Substitutions in a minibinder against Pseudomonas profilin

The target was a protein listed as profilin from Pseudomonas, possibly a single domain of it. Its binding site lay mainly along a helix near the C terminus, bordered by the N-terminal helix and nearby strands and loops. The binder was a helical miniprotein of 91 residues.

Target sequence: MTWQAYVDSSIMEKGFLAGAILGADGSLWAASPDFSLGANEQSVLAPDVDFTSLLHQDFFISGAGYKAFDVSERSLYGKAINDQNGCVVVRTTQAIVIGVYDAALTPSSAAIIIEGLADYFINLGY

Starting binder sequence: MDEEFLRGYIKGAFRYFKRRYELAKEFAEYMTPEEKERFAEKLIERFEEIERKLEEAKDTGNLEELEALYKEFEELAKAFDEVFDRIFFER

Predicted complex (target, then binder):
């Protein structure tokens, strides 16, 4: 299965507004339409970023601002500053899995989808 | 959903809720007595059972068993959102 097929079938078909899978270096492997990354996202996606330091801080995903309402060593959960959207960002050994959701999903429902996909990739060696 | 996919999903969901249980213990002072009883008891009753089921199922579980275990996590997601959304986003 290709990286794009994982975005399409394992993120977008689950009800996410947008999704992406990156290499651990932040390079884009696959993404939903109109998903974009730029300099603003480096505060989150750079390899040496400590997600735990971001709790209650602002960050950017695909040009939109979020505030981190929860963090762990590998996971970052954001609530959008300017709308009702949320995001889930999970790092694996070799990848970063990102989901952006609206009211079609709840925070925990979105989280277990992205966390589950991340552990599936870890089991594959990523 | 195939078996290998479900195993990854179940592992990820368990990781998320184990962390949520530890976080809930830190924020117990913000829960009502009813929320503490319902949420903490569900987590306690569920985590050891789920961890045991996961260990047994990772090599030998069939698709039906794995699907049932994932449904337990979906129900946990509803319970967590009922309590954590109120605590973190409600005044």
């Amino acid at each position: 299965m290709t990286w794009q097929a994982y975005v399409d079938s394992s993120i977008m078909e689950k009800g996410f507004l947008a999704g992406a899978i990156l290499g651990a270096d932040g390079s884009l492997w696959a993404a939903s339409p109109d998903f974009s990354l730029g300099a603003n996202e480096q505060s989150v996606l750079a390899p040496d970023v400590d997600f735990t330091s971001l709790l209650h801080q602002d960050f950017f995903i695909s040009g939109a601002g979020y505030k981190a309402f929860d963090v762990s060593e590998r996971s970052l959960y954001g609530k959008a500053i300017n709308d009702q959207n949320g995001c889930v960002v999970v790092r694996t050994t070799q990848a970063i899995v990102i989901g952006v959701y609206d009211a079609a999903l709840t925070p925990s429902s979105a989280a277990i989808i992205i966390e589950g996909l991340a552990d599936y990739f870890i089991n594959l060696g990523y | 959903m195939d078996e290998e996919f479900l195993r990854g999903y179940i592992k990820g969901a368990f990781r998320y809720f184990k962390r949520r249980y530890e976080l809930a213990k830190e924020f117990a002072e913000y829960m009502t007595p009813e929320e503490k009883e319902r949420f903490a008891e569900k987590l306690i009753e569920r985590f050891e059972e789920i961890e045991r089921k996961l260990e047994e199922a990772k090599d030998t579980g069939n698709l039906e068993e794995l699907e049932a275990l994932y449904k337990e996590f979906e129900e946990l997601a509803k319970a967590f959102d009922e309590v954590f959304d109120r605590i973190f986003f409600e005044r």

Binder helix 1 lay along the target surface running from S108 to Y120, and binder helix 3 met the target near T106 and S108. Each mutant was built on the best design so far, termed the baseline, and compared with it. All structures and outcomes were computed, and none was confirmed by experiment.

In the mutant with G to Y at position 8, predicted recognition of the target was poorer. The glycine in helix 1 had only grazed target G116, D119, Y120 and N123. The tyrosine rested against D119, Y120 and N123 and hydrogen-bonded to N123. These added contacts brought no benefit, perhaps because the ring crowded the close approach of the helices.

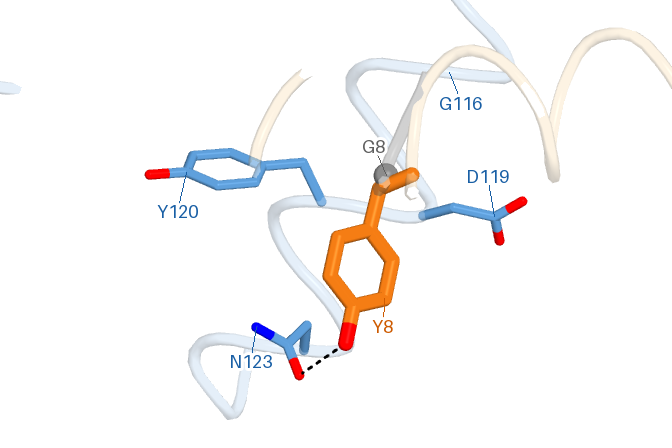
G to Y at position 8 near target G116, D119, Y120 and N123, with the old side chain gray, the new one orange and target residues blue. These views use one predicted model apiece and draw its polar contacts as dashes; the text follows the consensus of the predictions, so the two can differ.

Swapping F to Y at position 5 was predicted to make a much stronger binder, and this mutant became the baseline. The helix 1 phenylalanine had touched target Y6 and Y120, whereas the tyrosine kept only Y120. Binder Y9 shifted from target G116 and L117 to I112, and binder A77 reached target S109. The added hydroxyl formed no evident hydrogen bond to the target, so the contacts did not readily explain the gain.

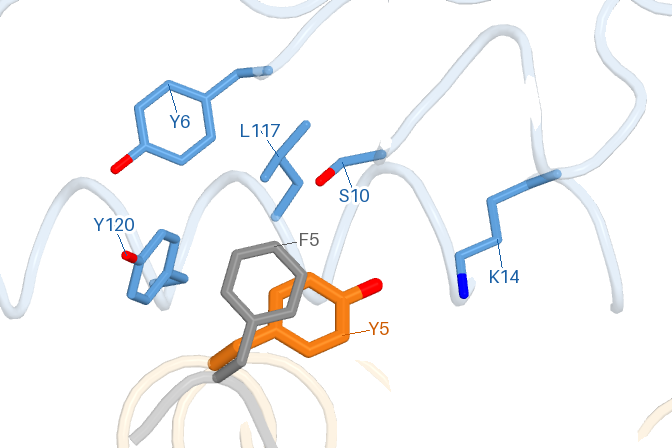
F to Y at position 5, with target Y6, S10, K14, L117 and Y120.

Versus the new baseline, Y to W at position 16 bound far worse in the model. The tyrosine in helix 1 had nestled among target Y77, S108, A111 and I112, with a hydrogen bond to S108. With tryptophan, the binder could not be placed reliably, suggesting that the larger indole did not fit this pocket.

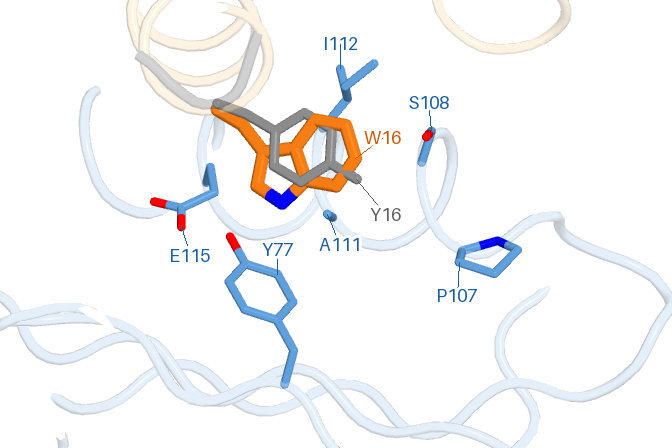
Y to W at position 16, with target Y77, P107, S108, A111, I112 and E115.

The mutant with E to L at position 4 was classed as strongly affinity-lowering in the prediction. The glutamate, early in helix 1, had leaned on target Y120. Leucine kept that contact and extended to N123 and L124, while binder A77 lost target S109. The wider contact left the decline unexplained, although an acidic residue near a helix N terminus can stabilize the helix itself.

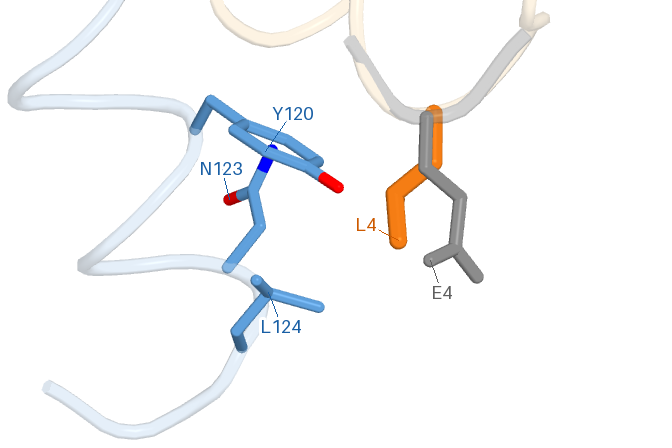
E to L at position 4, with target Y120, N123 and L124.

R to A at position 19 was predicted to impair binding severely. The helix 1 arginine had formed a salt bridge with target D70 and a hydrogen bond to the backbone of target V71. Alanine made no lasting contact with the target. The lost polar links may have contributed in this background, although one mutant could not establish that arginine was always required.

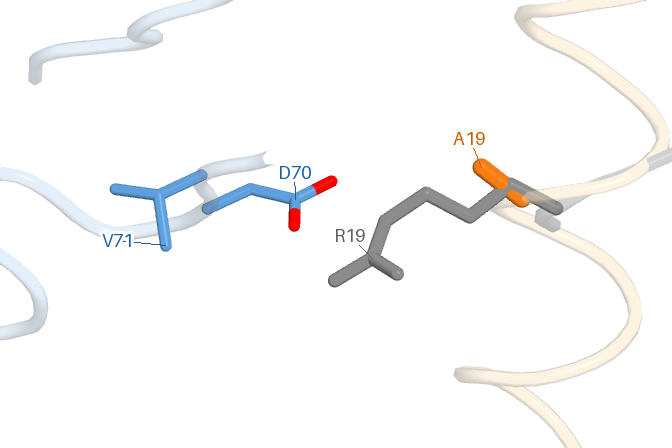
R to A at position 19, with target D70 and V71.

In the mutant combining Y to F at position 16 with R to Q at position 91, modelled recognition was essentially intact. Phenylalanine retained the contacts with target Y77, S108, A111 and I112 but lacked the hydrogen bond to S108. Neither residue at the terminal position 91 engaged the target steadily, and binder Y9 regained target G116. The ring at position 16 thus appeared to matter more than its hydroxyl. The baseline was retained.

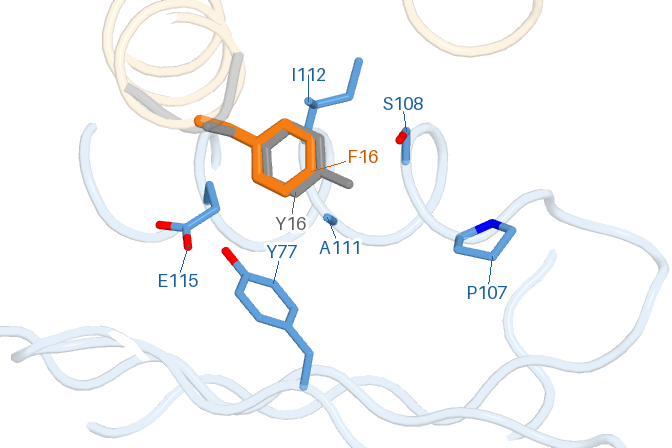
Y to F at position 16, with target Y77, P107, S108, A111, I112 and E115.

Introducing A to P at position 13 together with E to M at position 90 was expected to leave a much weaker binder. The alanine had sat against target I112, whereas the glutamate at the end of helix 3 had no persistent target contact. The mutant gave no dependable binding geometry. Proline lacks a backbone amide hydrogen and could have distorted the middle of helix 1, but the two substitutions were not separated.

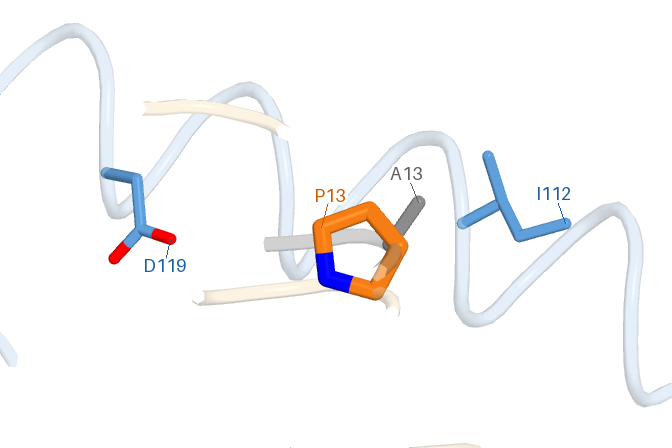
A to P at position 13, with target I112 and D119.

Relative to the baseline, R to A at position 7 showed far worse computed binding. This helix 1 arginine had no steady hold on the target, yet its replacement left the binder's placement uncertain. Interface contacts did not account for the result, and a role within the binder remained possible.

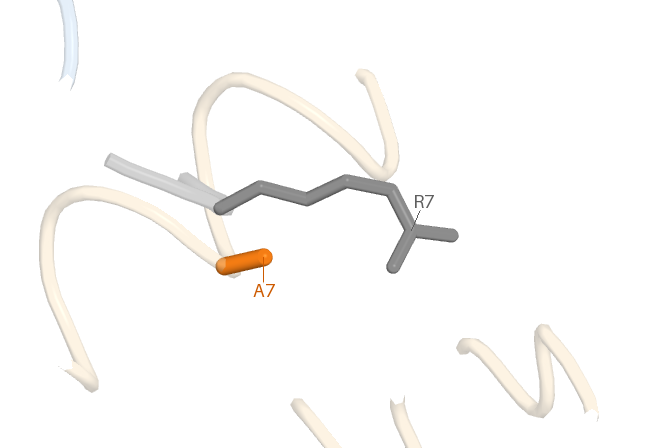
R to A at position 7, with no target residue close enough to be drawn.

The mutant pairing Y to M at position 5 with R to P at position 19 was predicted to be affinity-enhancing and became the baseline. Methionine kept the tyrosine's contact with target Y120 and restored contact with target Y6, possibly because its flexible chain adapted to both rings. Proline gave up the arginine's links to target D70 and V71 and formed no stable replacement. Binder Y9 returned from target I112 to G116 and L117, binder D81 gained target P107, and binder F17 lost target S108. Neither substitution could be credited alone. Since alanine at position 19 had removed the same links and fared badly, their loss did not by itself determine the outcome.

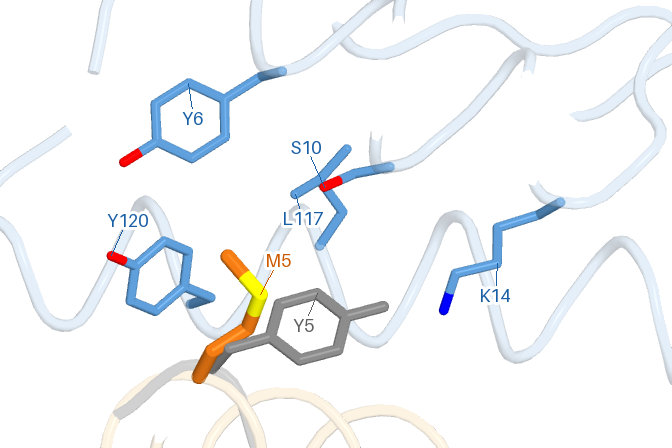
Y to M at position 5, with target Y6, S10, K14, L117 and Y120.

Y to F at position 9 with K to Q at position 11 made little difference to predicted binding, and neither was carried forward. In helix 1, phenylalanine preserved the tyrosine's contacts with target G116 and L117 and added I113. Glutamine stayed against target D119, as lysine had, and added a hydrogen bond to N123. That bond may have offset the removal of a positive charge beside the aspartate.

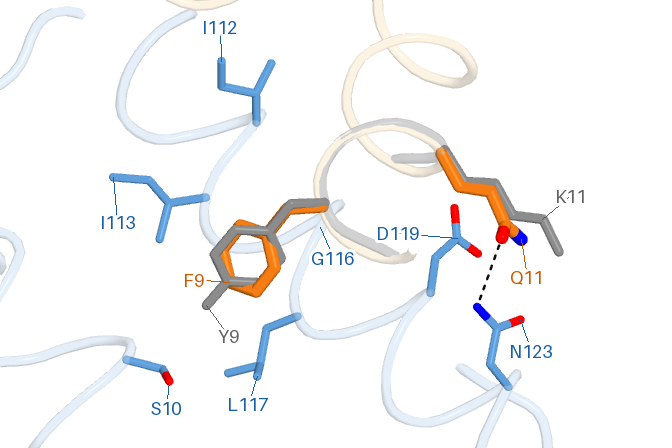
Y to F at position 9 and K to Q at position 11, with target S10, I112, I113, G116, L117, D119 and N123.

With G to F at position 8 and G to Q at position 12, computed recognition was far poorer. G8 had lightly brushed the target helix, and the backbone of G12 had hydrogen-bonded to target D119. The mutant had no reliably modelled complex. The glycines lay one turn apart and probably let the helices approach closely, consistent with the earlier tyrosine result at position 8, although their separate contributions here were unresolved.

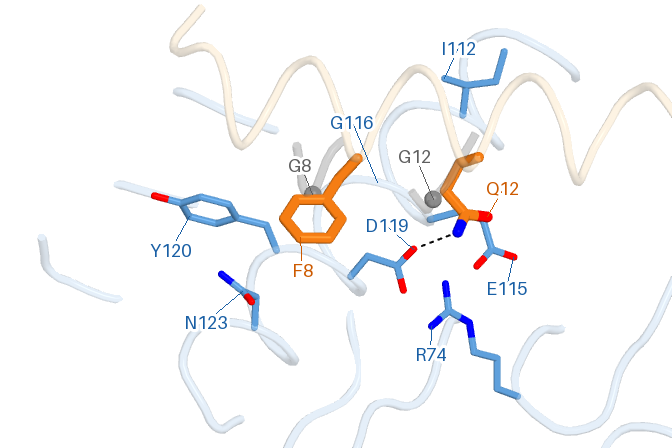
G to F at position 8 and G to Q at position 12, with target R74, I112, E115, G116, D119, Y120 and N123.

Exchanging D to A at position 81 gave a much weaker binder in the model. The helix 3 aspartate had contacted target T106, P107 and S108, hydrogen-bonding to T106 and to both the side chain and backbone of S108. Alanine only skimmed S108, and a renewed contact between binder F17 and that serine did not compensate. The carboxylate likely anchored the binder at the start of the target helix, where hydroxyls and exposed backbone amides suit an acceptor.

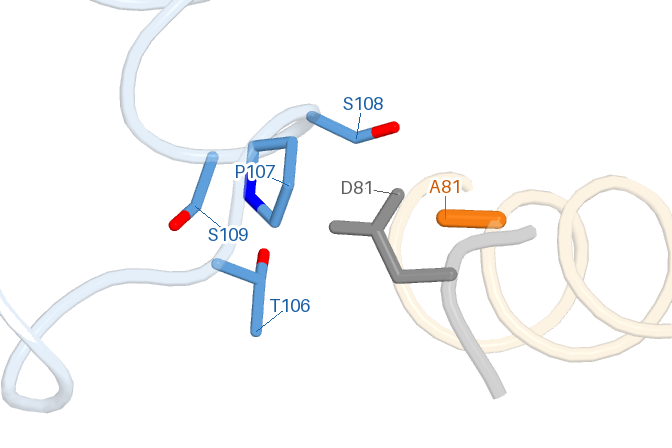
D to A at position 81, with target T106, P107, S108 and S109.

Compared with the baseline, Y to R at position 16 was predicted to bind far worse. The tyrosine had filled the pocket formed by target Y77, S108, A111 and I112, but with arginine no trustworthy arrangement emerged. Together with the tryptophan and phenylalanine results, this suggested that the largely nonpolar pocket preferred a single uncharged aromatic ring.

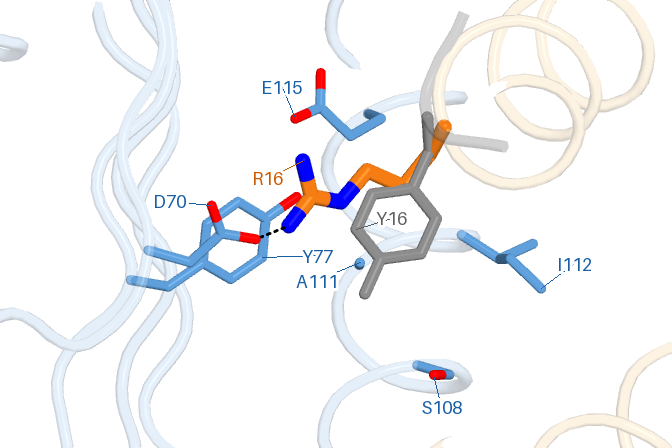
Y to R at position 16, with target D70, Y77, S108, A111, I112 and E115.

The mutant with only Y to F at position 9 was computed to be roughly affinity-preserving and was not adopted. Phenylalanine again kept target G116 and L117 and added I113. The hydroxyl therefore seemed dispensable on this nonpolar patch, and the similar outcome of the earlier pair implied that glutamine at position 11 had had little effect.

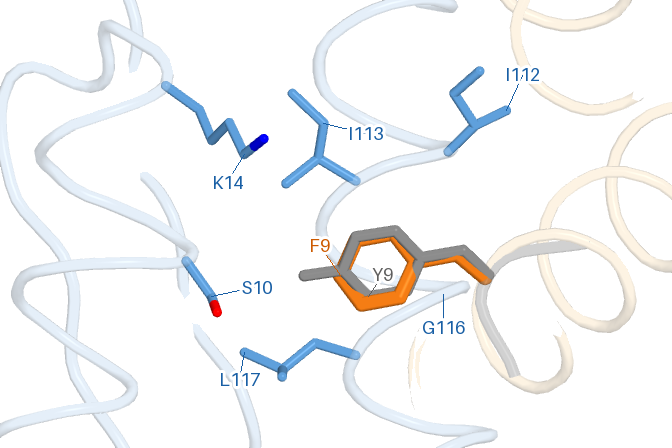
Y to F at position 9, with target S10, K14, I112, I113, G116 and L117.

Y to W at position 70 with K to L at position 78 left expected binding about the same, so the baseline stood. In binder helix 3, tryptophan lay against target I112 as tyrosine had. Lysine had been marginally in reach of target S109, and leucine made similarly faint contact with S109 and T106. These peripheral positions apparently had room for variation.

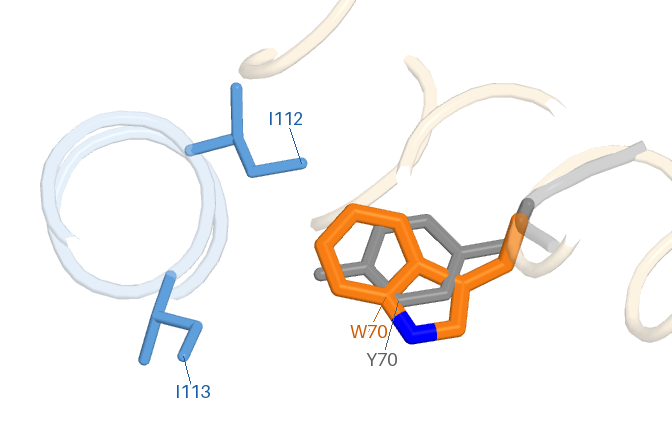
Y to W at binder position 70, with target I112 and I113.

In the mutant carrying F to W at position 17 and F to L at position 80, predicted recognition was much poorer. F17 in helix 1 had pressed against target I112, while F80 in helix 3 had only slight contact with target S108. No convincing complex was obtained. Crowding at I112 or altered packing between the binder helices could have been responsible.

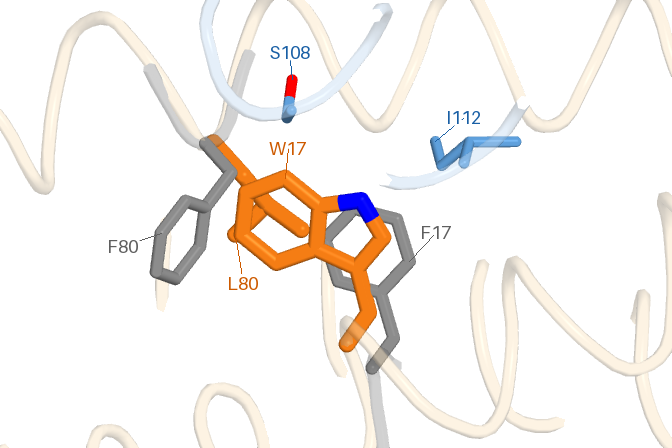
F to W at position 17 and F to L at position 80, with target S108 and I112.

The best design overall was the mutant with M5 and P19, reached by way of Y5. Its interface was modelled with confidence, and its predicted binding was far better than that of the starting design.

Final binder sequence: MDEEMLRGYIKGAFRYFKPRYELAKEFAEYMTPEEKERFAEKLIERFEEIERKLEEAKDTGNLEELEALYKEFEELAKAFDEVFDRIFFER

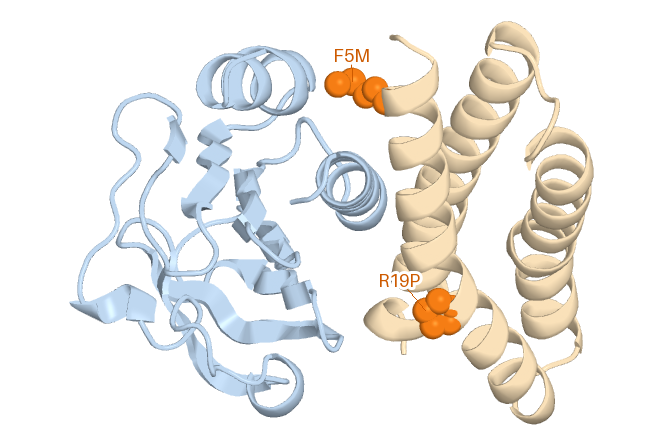
The final complex, with the target pale blue, the binder pale orange and side chains that differ from the start shown as orange spheres.

Overall, the predictions favored a binder that fitted closely along the target helix. Binder position 16 suited tyrosine or phenylalanine in the pocket at target Y77, A111 and I112, and position 81 suited aspartate facing target T106 and S108. Position 9 accepted tyrosine or phenylalanine over target G116 and L117. At position 5, beside target Y120, tyrosine outperformed phenylalanine, and methionine did better still when paired with P19. The favored design kept small residues at positions 8, 12 and 13, along with E4, R7, F17 and F80. Its R15 and R20 formed salt bridges with target D119 and D70, respectively, though neither was varied. The predictions argued against bulk at the glycines, tryptophan or arginine at position 16, leucine at position 4, and alanine at positions 7, 19 or 81. Extra contacts alone did not signal better predicted binding.